Interviewer: The target is a DUF1858 domain-containing protein from Bacillota.

Target sequence: MDFRSITVKECFDNPKAVAIIKEMAPSIMKYPIKLFNKKTCGEIFDLVVSKKILPEETAKKIEAAINEIL

Starting nanobody, numbered sequentially along its chain: EVQLVESGGGLVQPGGSLRLSCAASGRTDNIVVMAWFRQAPGQEREFVAGINIDDDLQLYADSVRGRFTNSRDNSKNTLYLQMNSLRAEDTAVYYCAAFLDSDDGEKNPSVFKFYWGQGTLVTVSS

A model of the two together, with the target as the first chain:
Amino acid sequence: MDFRSITVKECFDNPKAVAIIKEMAPSIMKYPIKLFNKKTCGEIFDLVVSKKILPEETAKKIEAAINEIL
Amino acid sequence: EVQLVESGGGLVQPGGSLRLSCAASGRTDNIVVMAWFRQAPGQEREFVAGINIDDDLQLYADSVRGRFTNSRDNSKNTLYLQMNSLRAEDTAVYYCAAFLDSDDGEKNPSVFKFYWGQGTLVTVSS
């Protein structure tokens, strides 16, 4: 299972994944990410890193953490 | 390029209602999400309400659920926010946002672009 390949809907339907994101990236929870439910988590994380909403190193840590619980 | 123009803000008493409008113009065919954000003085900008243009999936912040309602004009790219039961804490500048899919397919199809309007002030005060 790979965080970058699952959809936003699949990610946000997983309570463990949501908890990790709320803990490690509260800055992205201010955006209506759940409305992009057909996009992959990889696409969304690339966007928020490119817009400087989330540091790249933090994004890599979140990805690794979520990959462990998928 | 997309331009967003908000209107409908003003002064209203607690318990009152206002309807905000956001008109999108320009190259609007790639808009995937439209949303309202707000920012009170000394506060960070916060999400209020949004809608997915393709499937009408709606999302509301907990602080406004049950009081605010999104709607759209089905013939154009205009988003409305009906605000009922207004409270003093709803006082803020309300911004419209549009989130566009990268549609060219060439190098960064996963990269979204988003645009902000200039804002419309809502003041809820006795």
């Amino acid at each position: 299972m790979d965080f970058r390949s699952i959809t936003v809907k699949e990610c946000f339907d997983n309570p463990k994944a949501v908890a990790i994101i709320k803990e490690m990236a509260p800055s992205i929870m201010k955006y209506p990410i759940k409305l992009f439910n057909k996009k992959t988590c990889g696409e969304i994380f690339d966007l928020v890193v490119s817009k400087k909403i989330l540091p790249e190193e933090t994004a890599k840590k979140i990805e690794a953490a979520i990959n462990e619980i998928l | 390029e997309v331009q967003l123009v908000e209107s409908g803000g003003g002064l209203v008493q607690p318990g009152g209602s206002l309807r905000l409008s956001c008109a999108a113009s320009g190259r609007t065919d790639n808009i995937v999400v439209m949303a309202w954000f707000r920012q009170a003085p000394g506060q960070e900008r916060e999400f209020v309400a949004g809608i997915n243009i393709d499937d009408d999936l709606q999302l509301y912040a907990d602080s406004v659920r049950g009081r605010f309602t999104n709607s759209r004009d089905n013939s154009k790219n205009t988003l409305y926010l009906q605000m009922n039961s207004l409270r003093a804490e709803d006082t803020a500048v309300y911004y419209c946002a549009a989130f566009l899919d990268s549609d060219d397919g060439e190098k960064n199809p996963s990269v979204f672009k988003f645009y902000w309007g200039q804002g419309t002030l809502v003041t809820v005060s006795s």

Designer: All structures and binding changes here are computational predictions, not measurements.

Interviewer: The first candidate mutates the nanobody with V32→F/S110→P. V32 in CDR1 rests against target F36, while S110 in CDR3 grazes target E43 and D46. What happens?

Designer: Predicted binding is about the same, so the starting design remains the running best. F32 reaches target K39 as well as F36, but P110 makes no lasting contact. Small gains and losses may cancel.

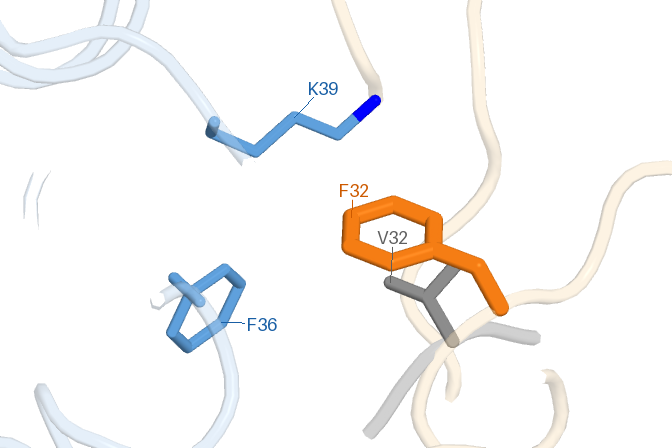
V32→F beside target F36 and K39, with the old side chain gray, the new one orange and target residues blue. The close-ups each come from a single predicted structure, whose polar contacts are dashed; only those that persist from model to model count as bonds in the text.

Interviewer: What about N52→S/L59→M in CDR2? N52 hydrogen-bonds to the backbone of target L35, and L59 lies against target P32 and L35.

Designer: Expected affinity hardly moves, and neither mutation is kept. Serine preserves the hydrogen bond and methionine covers the same nonpolar patch, so both seem to do their predecessors' jobs.

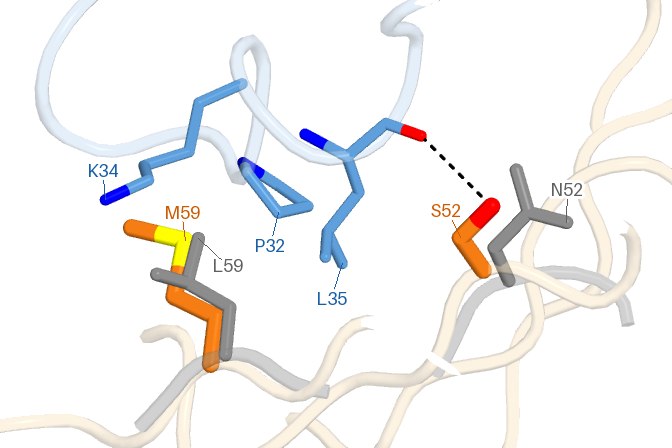
N52→S/L59→M with target P32, K34 and L35.

Interviewer: Next is V33→S/S110→Y/F112→Y. V33 in CDR1 contacts target L35 and F36. In CDR3, S110 skims the surface, and F112 nestles against target F36, K39, I44 and L47.

Designer: This candidate is predicted to bind worse. Its placement is too uncertain to read contacts from, but adding hydroxyl groups at largely hydrophobic sites could be costly.

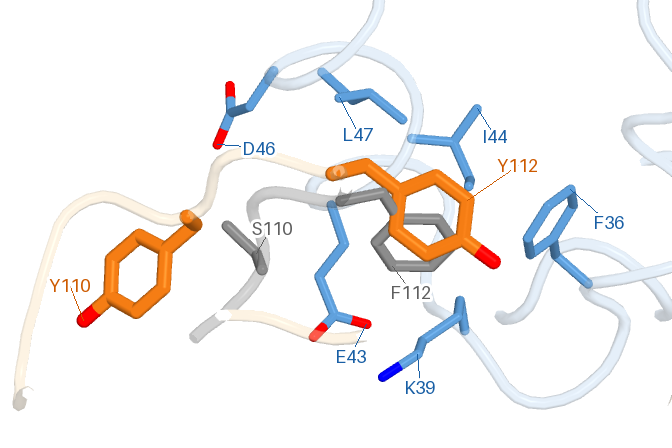
S110→Y/F112→Y overlaid on the earlier pose, with target F36, K39, E43, I44, D46 and L47.

Interviewer: And G50→R/N52→T in CDR2? G50 just brushes target L35, whose backbone hydrogen-bonds with binder N52.

Designer: The pair is expected to reduce affinity sharply, and no reliable binding arrangement emerges. Arginine may not fit where glycine sits, though threonine could also disturb the hydrogen bond.

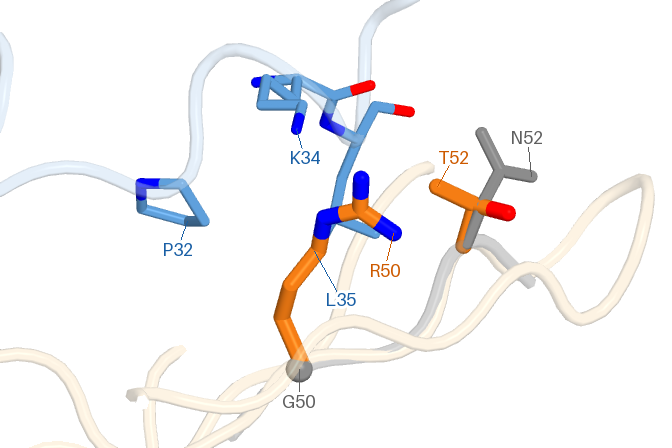
G50→R/N52→T overlaid on the earlier pose, with target P32, K34 and L35.

Interviewer: How does I51→V/V111→I/F112→V fare? I51 in CDR2 grazes target L35, V111 in CDR3 has no regular partner, and F112 covers target F36, K39, I44 and L47.

Designer: It is predicted to bind about as well, leaving the running best unchanged. Positions 51 and 111 stay peripheral, and V112 retains only target L47. The large aromatic ring appears dispensable here.

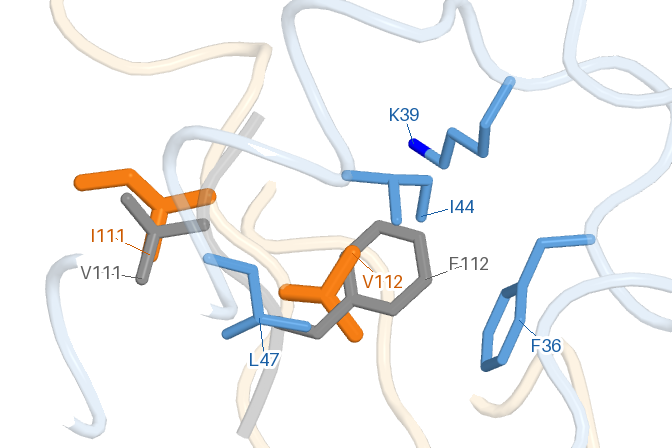
V111→I/F112→V with target F36, K39, I44 and L47.

Interviewer: Take L57→K/P109→R/F114→L. L57 in CDR2 touches target L35. In CDR3, P109 skims target E43 and F114 leans on target K51.

Designer: This is predicted to bind far better and becomes the running best. L114 contacts target L47 and K51, with a backbone hydrogen bond to the latter. Binder F99 also reaches target L47, while binder V32 loses target F36. K57 still touches target L35, and R109 has no stable contact. CDR3 may sit better against the helix, but no single mutation can take the credit.

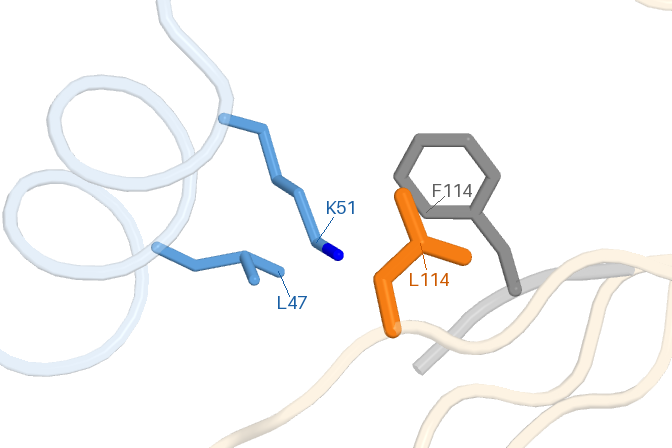
F114→L with target L47 and K51.

Interviewer: From there, what does S110→P/V111→R/F112→V do? S110 brushes target E43, V111 lacks a steady partner, and F112 still covers target F36, K39, I44 and L47.

Designer: Predicted affinity stays level, so the running best stands. P110 settles against target D46, L47 and S50, and R111 grazes target E43. V112 keeps just target K39 and L47, and binder L114 loses target L47, perhaps offsetting the new packing.

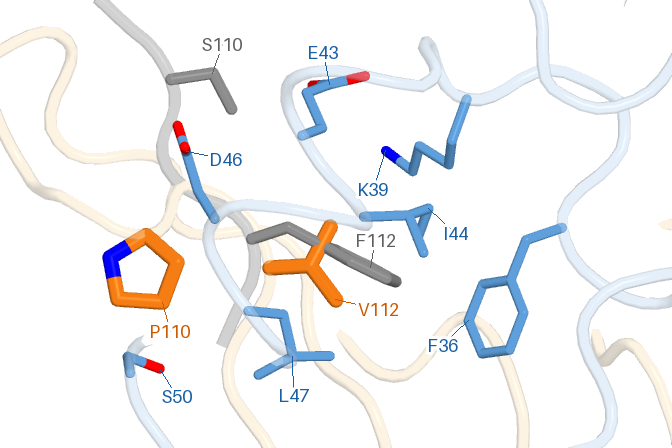
S110→P/F112→V with target F36, K39, E43, I44, D46, L47 and S50.

Interviewer: Now V32→F/N108→G/S110→P. Neither V32 nor CDR3's N108 consistently touches the target in the running best, and S110 only skims target E43.

Designer: Predicted binding is far worse. F32 meets target F36 and K39, G108 and P110 make no lasting contact, and binder L114 loses target L47. Those contacts hardly explain so large a drop. Glycine and proline might together alter the loop's shape.

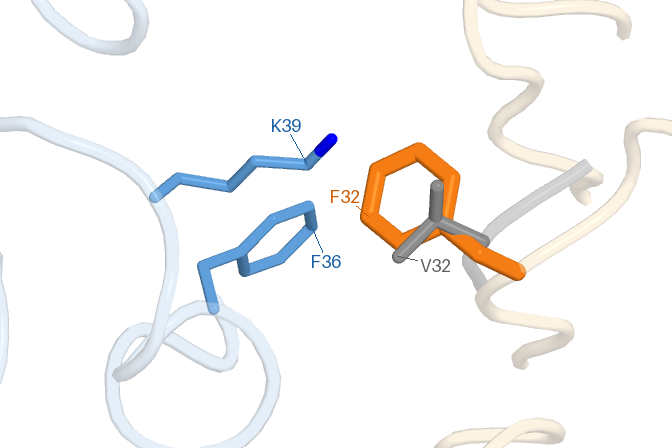
V32→F with target F36 and K39.

Interviewer: What of K57→L/D101→S/F112→V? K57 touches target L35, and F112 covers its usual patch. D101 in CDR3 forms a salt bridge with target K39 but sits near the like charge of target E43.

Designer: These mutations are expected to reduce affinity. L57 keeps target L35, S101 hydrogen-bonds to target K39, and V112 holds only target L47, which binder L114 loses. Giving up both the salt bridge and the packing at target K39 may be too much, although the reversal at 57 could contribute.

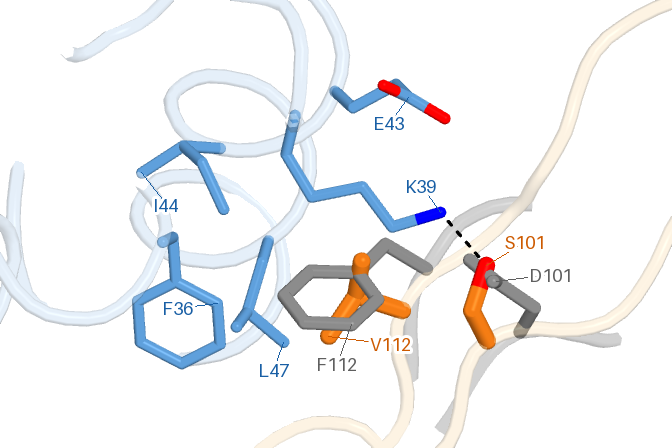
D101→S/F112→V with target F36, K39, E43, I44 and L47.

Interviewer: Then V32→F/F112→V. V32 has no stable contact, while F112 lies across target F36, K39, I44 and L47.

Designer: The combination is predicted to bind better and is the new running best. F32 takes up target F36 and K39, and V112 keeps target K39 and L47. Binder S110 gains a hydrogen bond to target E43, and binder K57 reaches target K34, though binder L114 loses target L47. Neither mutation brings a gain in its earlier combinations, so they may be complementary, with CDR1 supplying a ring where CDR3 gives one up.

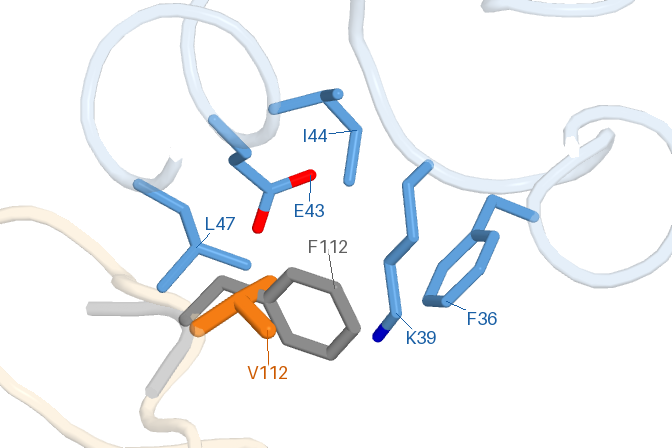
F112→V with target F36, K39, E43, I44 and L47.

Interviewer: Consider N52→L/D101→R/V112→E. N52 bonds to the backbone of target L35, D101 pairs with target K39, and V112 touches target K39 and L47.

Designer: A large loss of affinity is expected, with no dependable model of the complex. Each mutation is suspect: leucine's side chain cannot hydrogen-bond, arginine would face a positive lysine, and glutamate would bring charge against target L47.

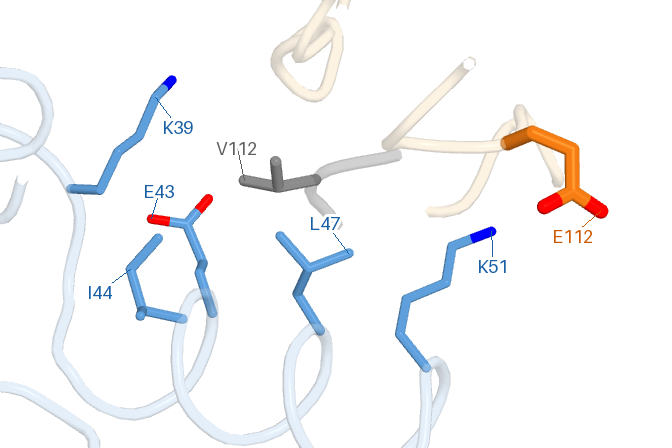
V112→E overlaid on the earlier pose, with target K39, E43, I44, L47 and K51.

Interviewer: How about L59→Q/R109→F/L114→F? L59 rests on target P32 and L35. R109 now forms a salt bridge with target D46, near the positive target R4. L114 contacts target K51, including through a backbone hydrogen bond.

Designer: That candidate is predicted to bind worse. Q59 keeps its packing and adds a hydrogen bond to the backbone of target K34, and F114 adds target L47. However, F109 finds no partner and binder K57 loses target K34. The missing salt bridge may outweigh the additions.

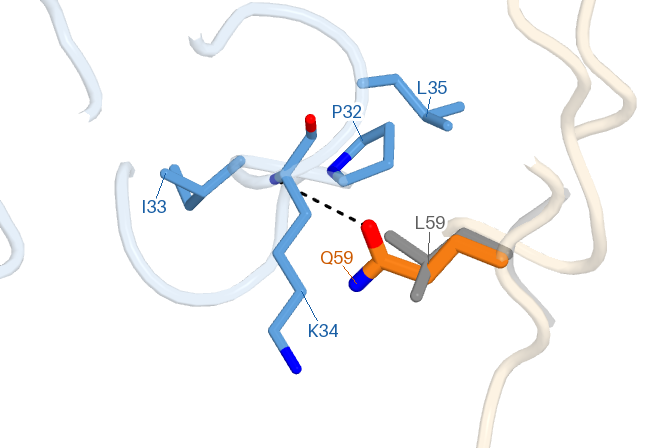
L59→Q with target P32, I33, K34 and L35.

Interviewer: Next comes F99→L/D101→L/R109→P, all in CDR3. F99 contacts target F36 and L47, while D101 and R109 pair with target K39 and D46, respectively.

Designer: Modelled binding is much worse, and the nanobody's position is uncertain. Removing both salt bridges while shrinking a hydrophobic contact is a plausible cause.

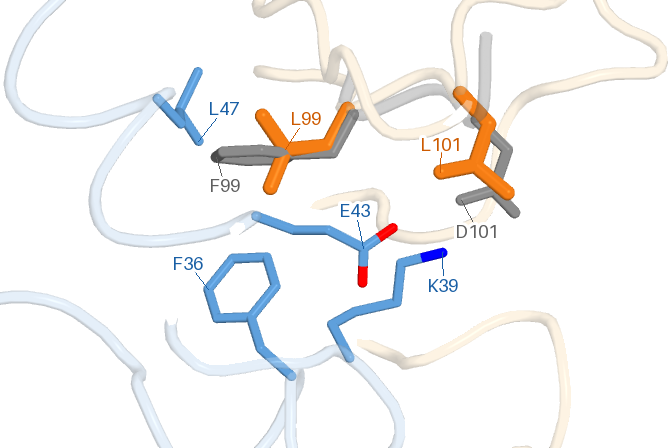
F99→L/D101→L with target F36, K39, E43 and L47.

Interviewer: And G50→N/K57→R/L114→V? G50 grazes target L35, K57 lies along target K34 and L35, and L114 meets target K51.

Designer: These are expected to reduce affinity greatly, leaving no trustworthy contacts to inspect. Crowding at position 50 is again possible, and the shorter valine may reach the helix poorly.

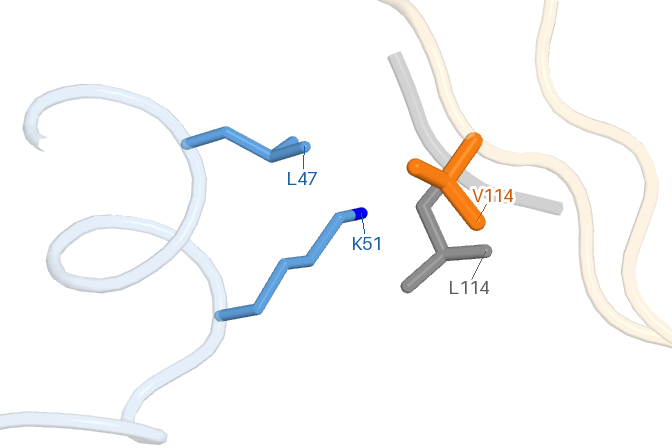
L114→V with target L47 and K51.

Interviewer: What follows from F32→V/G50→V/R109→E? F32 covers target F36 and K39, G50 brushes target L35, and R109 pairs with target D46.

Designer: It is predicted to bind far worse, with no convincing placement. Glutamate could repel target D46, and neither position 32 nor 112 now offers a ring. Every replacement of binder G50 accompanies a large drop, suggesting little room there, though none appears alone.

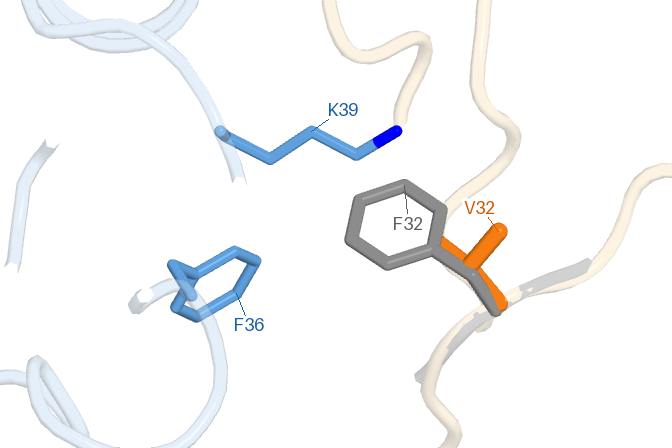
F32→V overlaid on the earlier pose, with target F36 and K39.

Interviewer: Take D101→S/G105→Y/S110→P in CDR3. D101 pairs with target K39 near target E43, G105 has no regular contact, and S110 hydrogen-bonds to target E43.

Designer: This set is expected to enhance affinity and becomes the running best. S101 hydrogen-bonds to target K39, P110 and binder V112 rest against target E43, and Y105 has no steady partner. Binder L114 loses its backbone hydrogen bond. Relieving repulsion near target E43 may help, but D101→S and S110→P also occur in candidates predicted to bind worse, so context seems to matter.

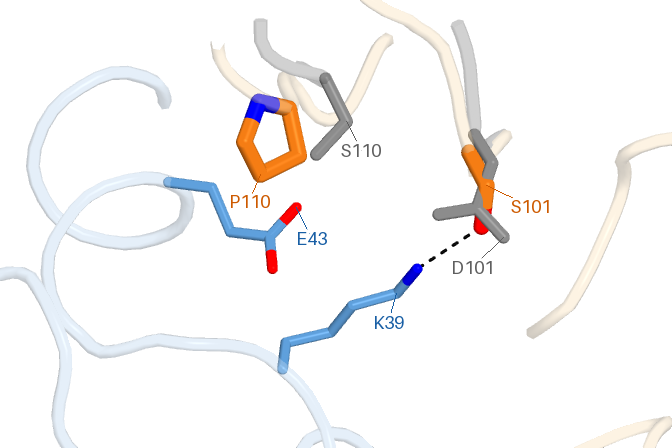
D101→S/S110→P with target K39 and E43.

Interviewer: What about F99→N/S101→D/P110→H? F99 touches target F36 and L47, S101 bonds to target K39, and P110 sits against target E43.

Designer: Predicted binding is worse, so the running best stays. N99 keeps target F36 but loses L47, and H110 only skims target E43. D101 restores both the salt bridge and the nearby like charge, and binder L114 regains its hydrogen bond. Lost packing and renewed repulsion probably outweigh those bonds.

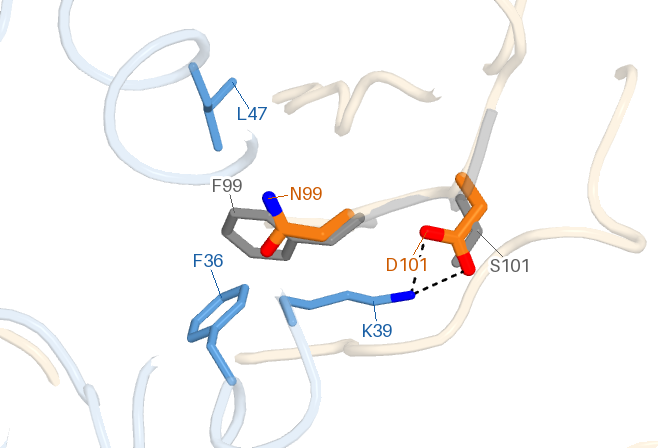
F99→N/S101→D with target F36, K39 and L47.

Interviewer: Which design is best overall?

Designer: The one carrying V32→F/L57→K/D101→S/G105→Y/P109→R/S110→P/F112→V/F114→L. It is predicted to bind far better than the start, with a confidently modelled interface.

Its sequence: EVQLVESGGGLVQPGGSLRLSCAASGRTDNIFVMAWFRQAPGQEREFVAGINIDDDKQLYADSVRGRFTNSRDNSKNTLYLQMNSLRAEDTAVYYCAAFLSSDDYEKNRPVVKLYWGQGTLVTVSS

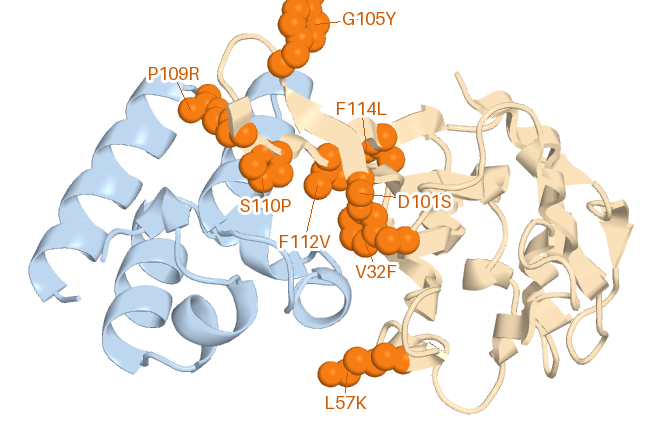
The whole final complex, with the target pale blue, the binder pale orange and side chains that differ from the start as orange spheres.

Interviewer: What does this target want from a binder?

Designer: The predictions favor hydrophobic cover over target P32, L35, F36 and L47. The binder supplies it through aromatic F32 and F99 and aliphatic V33, L59 and V112, with L114 against target K51. In the framework, F37, F47 and E44 meet target Y31, P32 and K30, respectively, although no candidate varies them.

Around that patch, they favor a small hydrogen-bonding side chain at binder position 52 for the backbone of target L35, and arginine at binder position 109 for target D46. With binder F32 and V112 in place, S101 and P110 suit target K39 and E43, though their effect cannot be separated from that of binder Y105.

The predictions argue against replacing binder G50 or F99, making position 33 polar, or placing positive charge at 101 or negative charge at 109 or 112. Each of those warnings is inferred from mutations made in combination.